The target was a DUF306 domain-containing protein from Nocardia.

Target sequence: MGTMIHRVATGLGIAVLLTGCQSADHASVSPSPTTVASHPVDTTPVGATWNVPKAFLGQWKGDAVNGPAITMSIGAGKNSEEIATTSTVDRQSGNRCEHAQRVILVTETELTFSARLLGGAGCAADGATTIVDLRPDGALDYTAPAGPTGTITAVLRRTP

Starting minibinder sequence: QTESERRNERYIRFIIRILRQIRRAERQRNRRRKIRILIRILRLLRRTYREAAADPDVSEQIEDVLAVLLEMVVNQLAQQQ

In silico complex, binder last:
């Protein structure tokens, strides 16, 4: 009963006239595991986990270079949950943006989030990627989009 | 390590690769190139999500992450309209 009616695409670039997206797609090179059996003593090539590590938990602040003041709250939880919020304030205009952050990749040293806009104008839209990387000194390297092509980067430090 | 664990690891590596491509698209200055990248990602994600959803050995968390990635790409494509 597989009526693949959704294959009747409208619009241009997404119109896969061949219904080629169903199978035998050349981009379907479903990759074998990128790692063929673990060879080194470190057997796990990717350290993905499901629980947010304690090192990320808490309240964080920092300023982007030529950009907004950033605050971020990261709570406990599991991958796929909205466990963080970000608030940014443009230091020149005072414009505020607030996002809920759903974690979508967790490792011991990196969290990747999908943002959902809670409030503000001229802000990153839903689905924007936000990343925090744990530094050796315990601070976070924050990366997020800034407009169509720009990137905000900052170092966030845990607040007292 | 079980076959289920190996399969889930393959999905995790795919997720990491897709996130890297989503970030590349976010930084793309040319609108047409951005759309082209996002459409390629969307095709891969739809197929992979269908495969994961049909596989009882794939963890619920992986299915959830794949669904979020799909939503992210759809939202980013919508912003190019």

All structures and outcomes were computational predictions, and none was measured in the laboratory.

## Mutant 1: Q79R

Q79R gave a poorer predicted binder than the starting design, which remained the baseline. Gln79, in helix 3 of the binder, had rested against target Ala125, whereas the arginine mutant could not be placed reliably. A longer, charged side chain may have been ill suited to this small nonpolar contact.

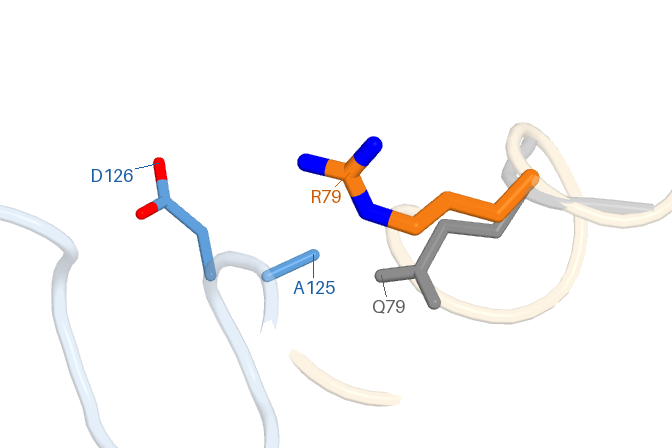
Q79R beside target Ala125 and Asp126, with the old side chain in gray, the new one in orange and target residues in blue. The close-ups each come from a single predicted structure, whose polar contacts are dashed; the text counts only contacts that most of the models share.

## Mutant 2: Q1M/R10Y

With Q1M/R10Y, predicted affinity increased, and the mutant became the baseline. Neither the binder's N-terminal residue nor position 10 in helix 1 made lasting contact with the target, before or after editing. The binder moved on the target, but the contacts offered no explanation for the gain.

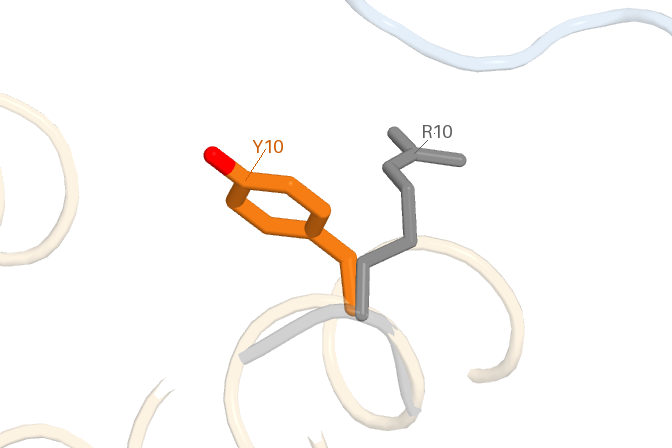
R10Y, with no target residue near enough to be shown.

## Mutant 3: R50W

R50W left predicted binding essentially unchanged and was not kept. Although the binder's placement shifted, neither arginine nor tryptophan at this helix 2 position engaged the target, so the new aromatic ring presumably had nothing there to pack against.

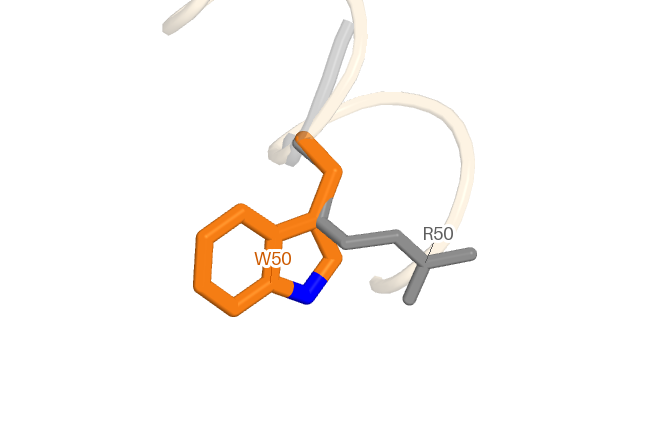
R50W, with no target residue in its immediate vicinity.

## Mutant 4: R7K/Q28M

R7K/Q28M was predicted to diminish binding and was set aside. Binder position 7 had no stable partner as arginine or lysine. Gln28, in a binder loop, had grazed target Pro148 and Thr149, and Met28 lost that contact as the binder shifted. So faint a contact gave little basis for explaining the decline.

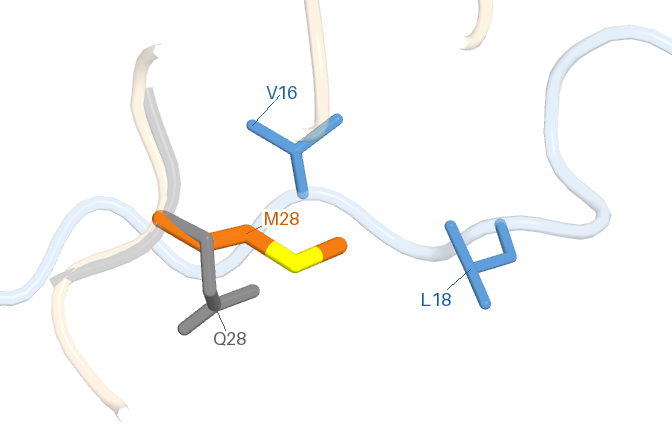
Q28M, shown with target Val16 and Leu18.

## Mutant 5: Q61M

The modelled interface deteriorated sharply with Q61M, and the baseline stood. Gln61 in binder helix 3 had lain against target Trp50, but with methionine no dependable binding arrangement emerged. Methionine often packs well against aromatic rings, so the result suggested that the polar amide of glutamine supplied something a hydrophobic side chain could not.

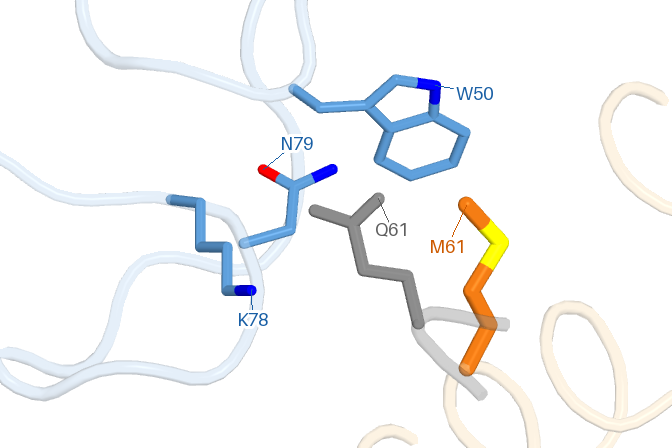
Q61M near target Trp50, Lys78 and Asn79.

## Mutant 6: R6Y/E9D

R6Y/E9D was expected neither to help nor to hurt, and was not carried forward. In binder helix 1, Tyr6 reached target Pro40, where Arg6 had lacked a consistent partner. Meanwhile, the shorter Asp9 only brushed target Val46, against which Glu9 had packed. The gain and the loss may have offset each other.

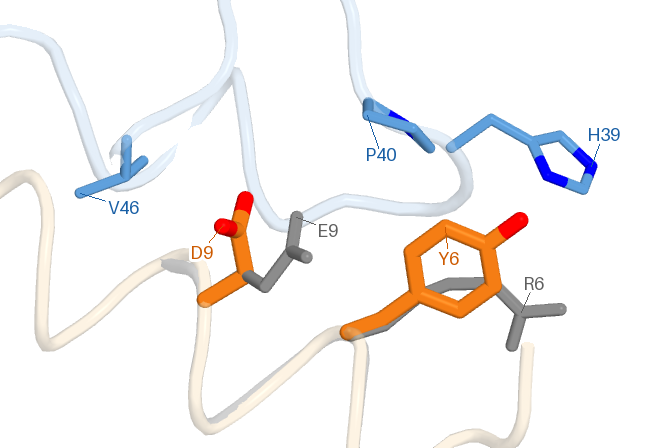
R6Y/E9D with target His39, Pro40 and Val46.

## Mutant 7: M1N/R29L

M1N/R29L produced a far poorer predicted binder and was discarded. Binder Met1 had made no persistent contact, while Arg29, in a loop, had leaned on target Thr149. The mutant had no well-defined position on the target. Loss of the long, polar arginine was the more plausible cause, although neither edit was tested alone.

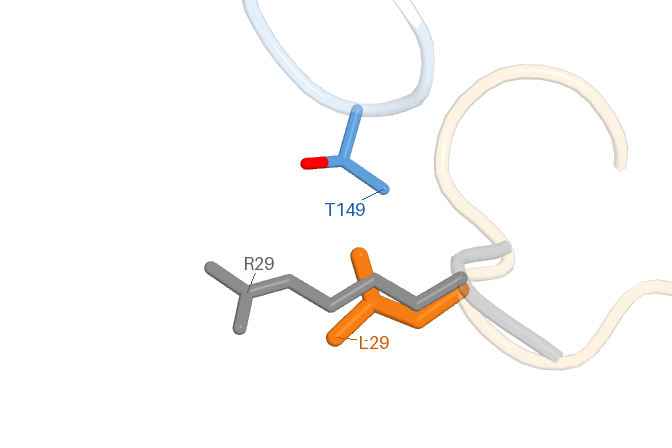
R29L beside target Thr149.

## Mutant 8: E3D/R7L

Predicted affinity stayed about level with E3D/R7L, so the baseline was retained. The binder shifted, but both helix 1 positions remained without stable target contacts. Shortening one side chain and removing the charge of the other thus appeared to be tolerated outside the interface.

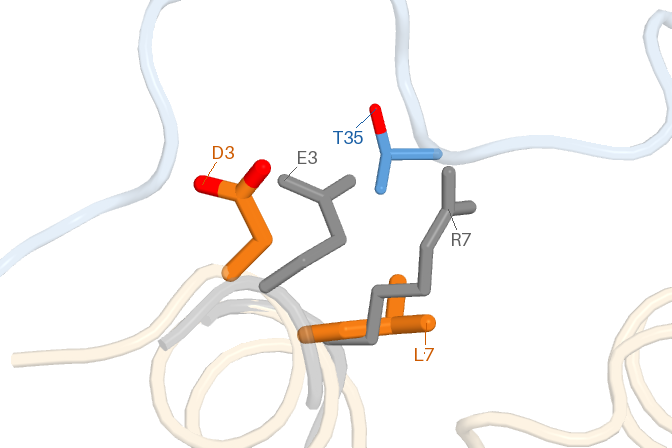
E3D/R7L, shown with target Thr35.

## Mutant 9: I12L/Q61N

I12L/Q61N was predicted to boost binding, and both edits entered the baseline. Binder Ile12 had contacted target Pro45, whereas Leu12 met Ala48. Binder Asn61 preserved the contact with target Trp50 and, unlike the earlier methionine, retained an amide.

As the binder resettled, its Val65 and Val68 gained contacts with target Asn79 and Ser80, respectively. The shorter amide may have let helix 3 approach that target loop, but the altered branching at position 12 could equally have contributed.

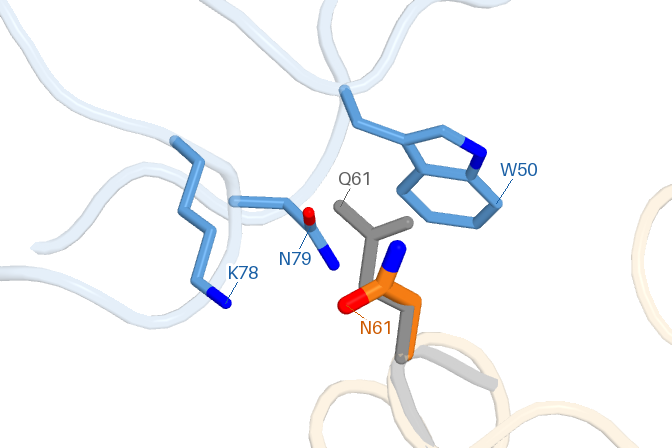
Q61N near target Trp50, Lys78 and Asn79.

## Mutant 10: V65A

The modelled interface improved with V65A, which was carried forward. Val65 in binder helix 3 had packed against target Asn79, while Ala65 only skimmed Asn79 and Ile104. Since direct contact lessened, the benefit may have come from making room, with the smaller side chain allowing the surrounding helix to seat more comfortably.

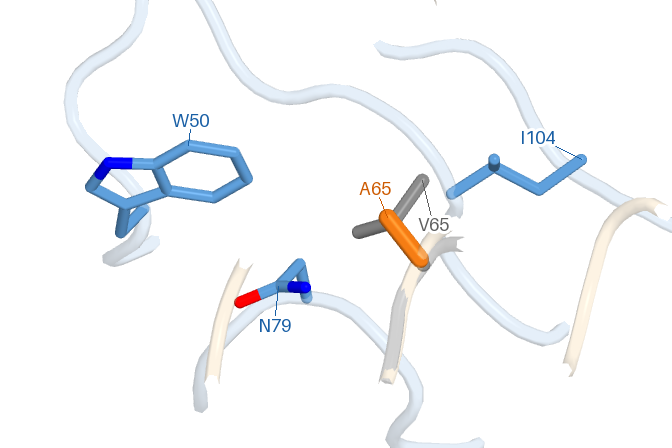
V65A among target Trp50, Asn79 and Ile104.

## Mutant 11: L19N/A78H

With L19N/A78H, predicted affinity decreased steeply, and neither edit was kept. Leu19 in binder helix 1 had covered target Ile104, Leu105 and Thr112, while binder Ala78 had no regular partner. The mutant yielded no reliable complex. Placing a polar amide on this largely hydrophobic strand surface was probably costly, though an effect of His78 could not be excluded.

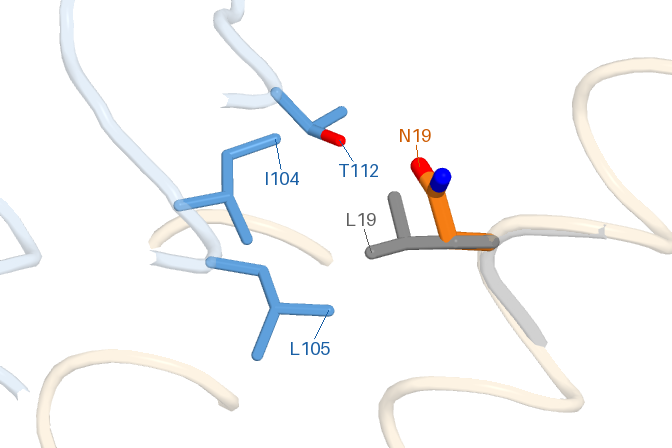
L19N with target Ile104, Leu105 and Thr112.

## Mutant 12: L12Q/Q79L

L12Q/Q79L was expected to hurt binding severely and was dropped. In the baseline, binder Leu12 now nestled among target Val46, Ala48 and Trp50, and binder Gln79 still met target Ala125. After editing, the binder's placement was uncertain. Glutamine was probably a poor match for the nonpolar patch around position 12, but replacing Gln79 had already been unfavorable in mutant 1, so both edits may have mattered.

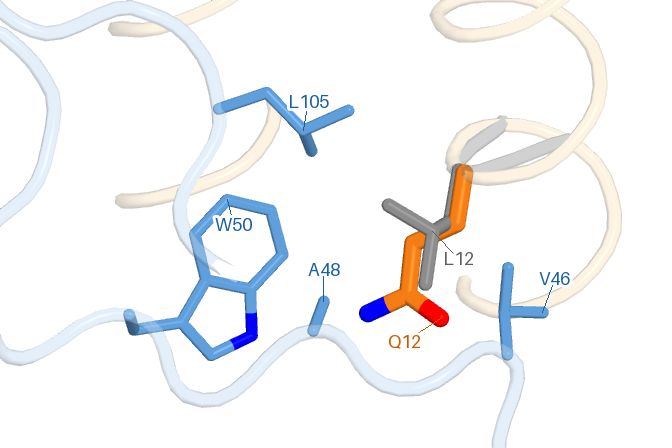
L12Q among target Val46, Ala48, Trp50 and Leu105.

## Mutant 13: E26N/L44F

E26N/L44F made a much poorer predicted binder, leaving the baseline in place. Glu26 in binder helix 1 had packed against target Thr129 and hydrogen-bonded to both its backbone and its side chain. The shorter, neutral Asn26 scarcely reached it. Binder Gln76 acquired a hydrogen bond to Thr129, apparently without making up the loss. Position 44 in binder helix 2 engaged the target in neither form, although phenylalanine might have disturbed the binder's own packing.

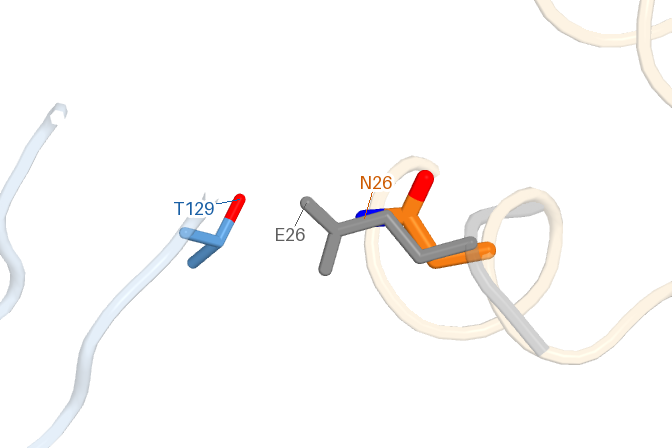
E26N beside target Thr129.

## Mutant 14: L42D/I62V

The modelled interface deteriorated with L42D/I62V, which was not adopted. Leu42 in binder helix 2 had lightly touched target Leu17, and Asp42 held no contact. Binder Val62 still met target Trp50, as isoleucine had. However, the binder shifted, so that its Asn61 lost packing and a backbone hydrogen bond with target Asn79, and its Leu69 left target Ile104. Either the new charge or the smaller side chain could have unsettled helix 3.

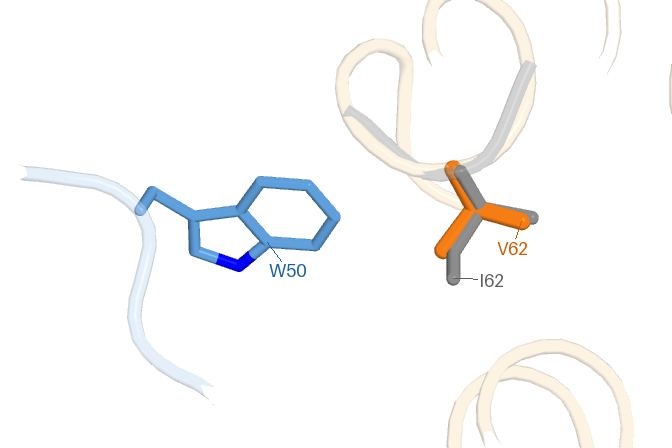
I62V beside target Trp50.

## Mutant 15: I62V/E71I

I62V/E71I was predicted to diminish binding greatly and was rejected. Binder Ile62 had lain against target Trp50, Glu71 had lacked a stable target partner, and the mutant could not be positioned with confidence. Two unfavorable mutants now shared I62V, suggesting that the full bulk of isoleucine was useful. Neither isolated it, however, and the larger decline here left room for an effect of E71I.

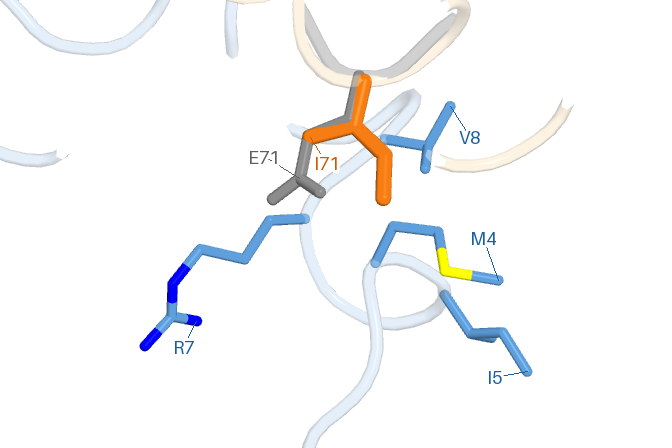
E71I, shown with target Met4, Ile5, Arg7 and Val8.

## Mutant 16: L19I/M72Q

L19I/M72Q gave a better predicted binder and became the baseline. Binder Ile19 stayed on target Leu105 and Thr112 but gave up Ile104. Binder Gln72 also relinquished Ile104, while keeping methionine's contacts with target Ser114 and Gly127 and adding hydrogen bonds to the Gly127 backbone and to Thr129. An amide plausibly suited this polar edge of the site.

The binder also shifted, so that its Glu9 packed against target Pro45 and hydrogen-bonded to the Val46 backbone, and its Arg13 bonded to the backbone of target Asp42. The gain could not be assigned to either edit alone.

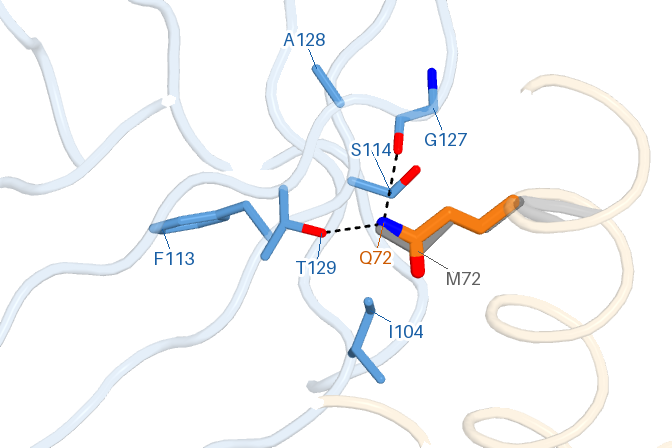
M72Q with target Ile104, Ser114, Gly127 and Thr129 among the surrounding residues.

## Mutant 17: I16V

Predicted affinity decreased drastically with I16V, and isoleucine was retained. Ile16 in binder helix 1 had bridged target Val46 and Leu105. Val16 maintained no contact, and the binder adopted a different arrangement on the target. The side chains differ by only a methylene group, which suggested that this position required reach as well as hydrophobicity.

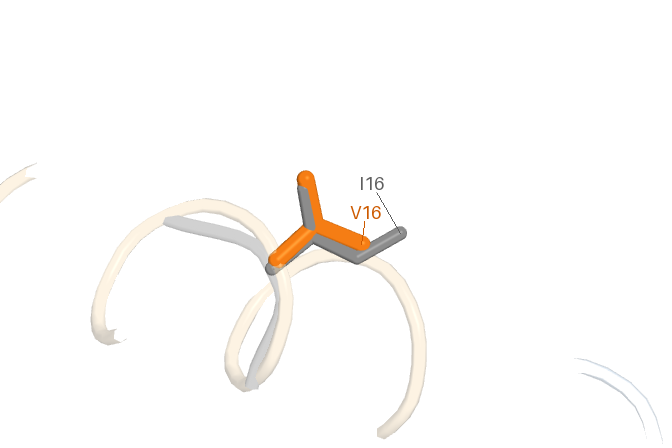
I16V, with no target residue near enough to be shown.

## Mutant 18: R13K/R27K

R13K/R27K was expected to hurt binding substantially and was not kept. Binder Arg13 had hydrogen-bonded to the backbones of target Asp42 and Thr44, while binder Arg27 had grazed target Thr149. Neither lysine held a contact, and target Val46 lost its hydrogen bond with binder Glu9 and its packing with Leu12 and Ile16. Because charge was conserved, the likely missing feature was the guanidinium group of Arg13, which can span neighboring backbone carbonyls, although R27K may have contributed.

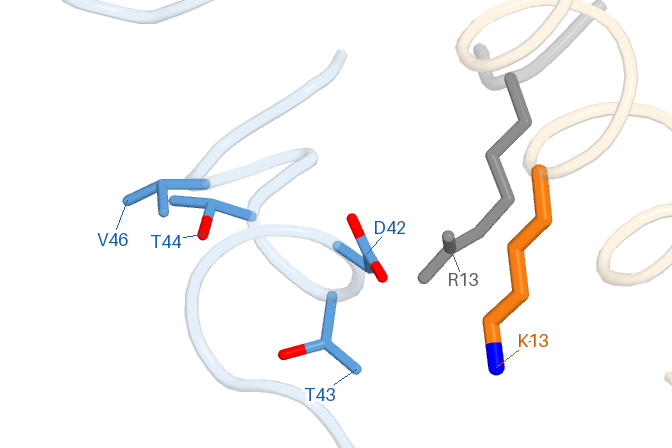
R13K near target Asp42, Thr43, Thr44 and Val46.

## The final design and the target's preferences

Mutant 16 was the best design overall. It carried Q1M/R10Y/I12L/L19I/Q61N/V65A/M72Q and was a far better predicted binder than the starting design, with a confidently modelled interface.

Final sequence: MTESERRNEYYLRFIIRIIRQIRRAERQRNRRRKIRILIRILRLLRRTYREAAADPDVSENIEDALAVLLEQVVNQLAQQQ

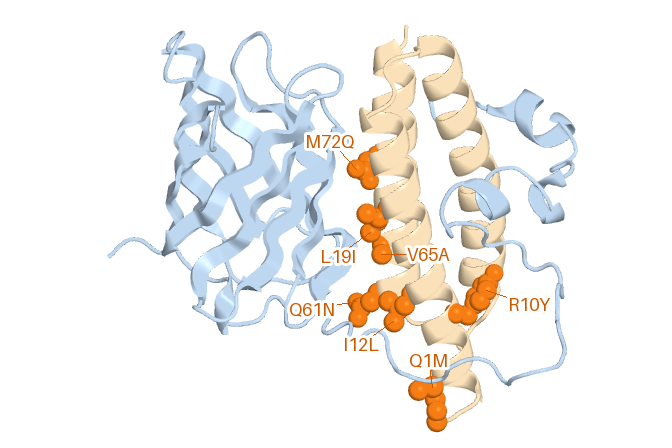
The final complex, with the target in pale blue, the binder in pale orange and the side chains that differ from the start as orange spheres.

The predictions favored a binder that laid closely fitted hydrophobic side chains from helices 1 and 3 over target Val46, Trp50, Ile104 and Leu105. Binder Leu12, Ile16, Ile19, Ile62, Val68 and Leu69 formed this core. Beside it, the predictions preferred a small residue at binder position 65 and an amide at 61, near target Asn79.

Around the core, the favored side chains were polar and able to reach the target's backbone. Binder Glu9 and Arg13 secured the target loop from Asp42 to Val46, while binder Glu26, Gln72 and Gln76 bonded to the stretch from Gly127 to Thr129. Binder Arg23 packed against target Thr129 and Ile131, and binder Arg29 and Gln79 met target Thr149 and Ala125, respectively.

Single edits argued most clearly against shortening binder Ile16, placing methionine at 61 or placing arginine at 79. Paired edits argued, less certainly, against polar residues at 12 and 19, valine at 62, and replacement of Arg13, Glu26 or Arg29. Preserving charge or hydrophobicity alone was not always enough, as predicted affinity also appeared to depend on each side chain's length and hydrogen-bonding geometry.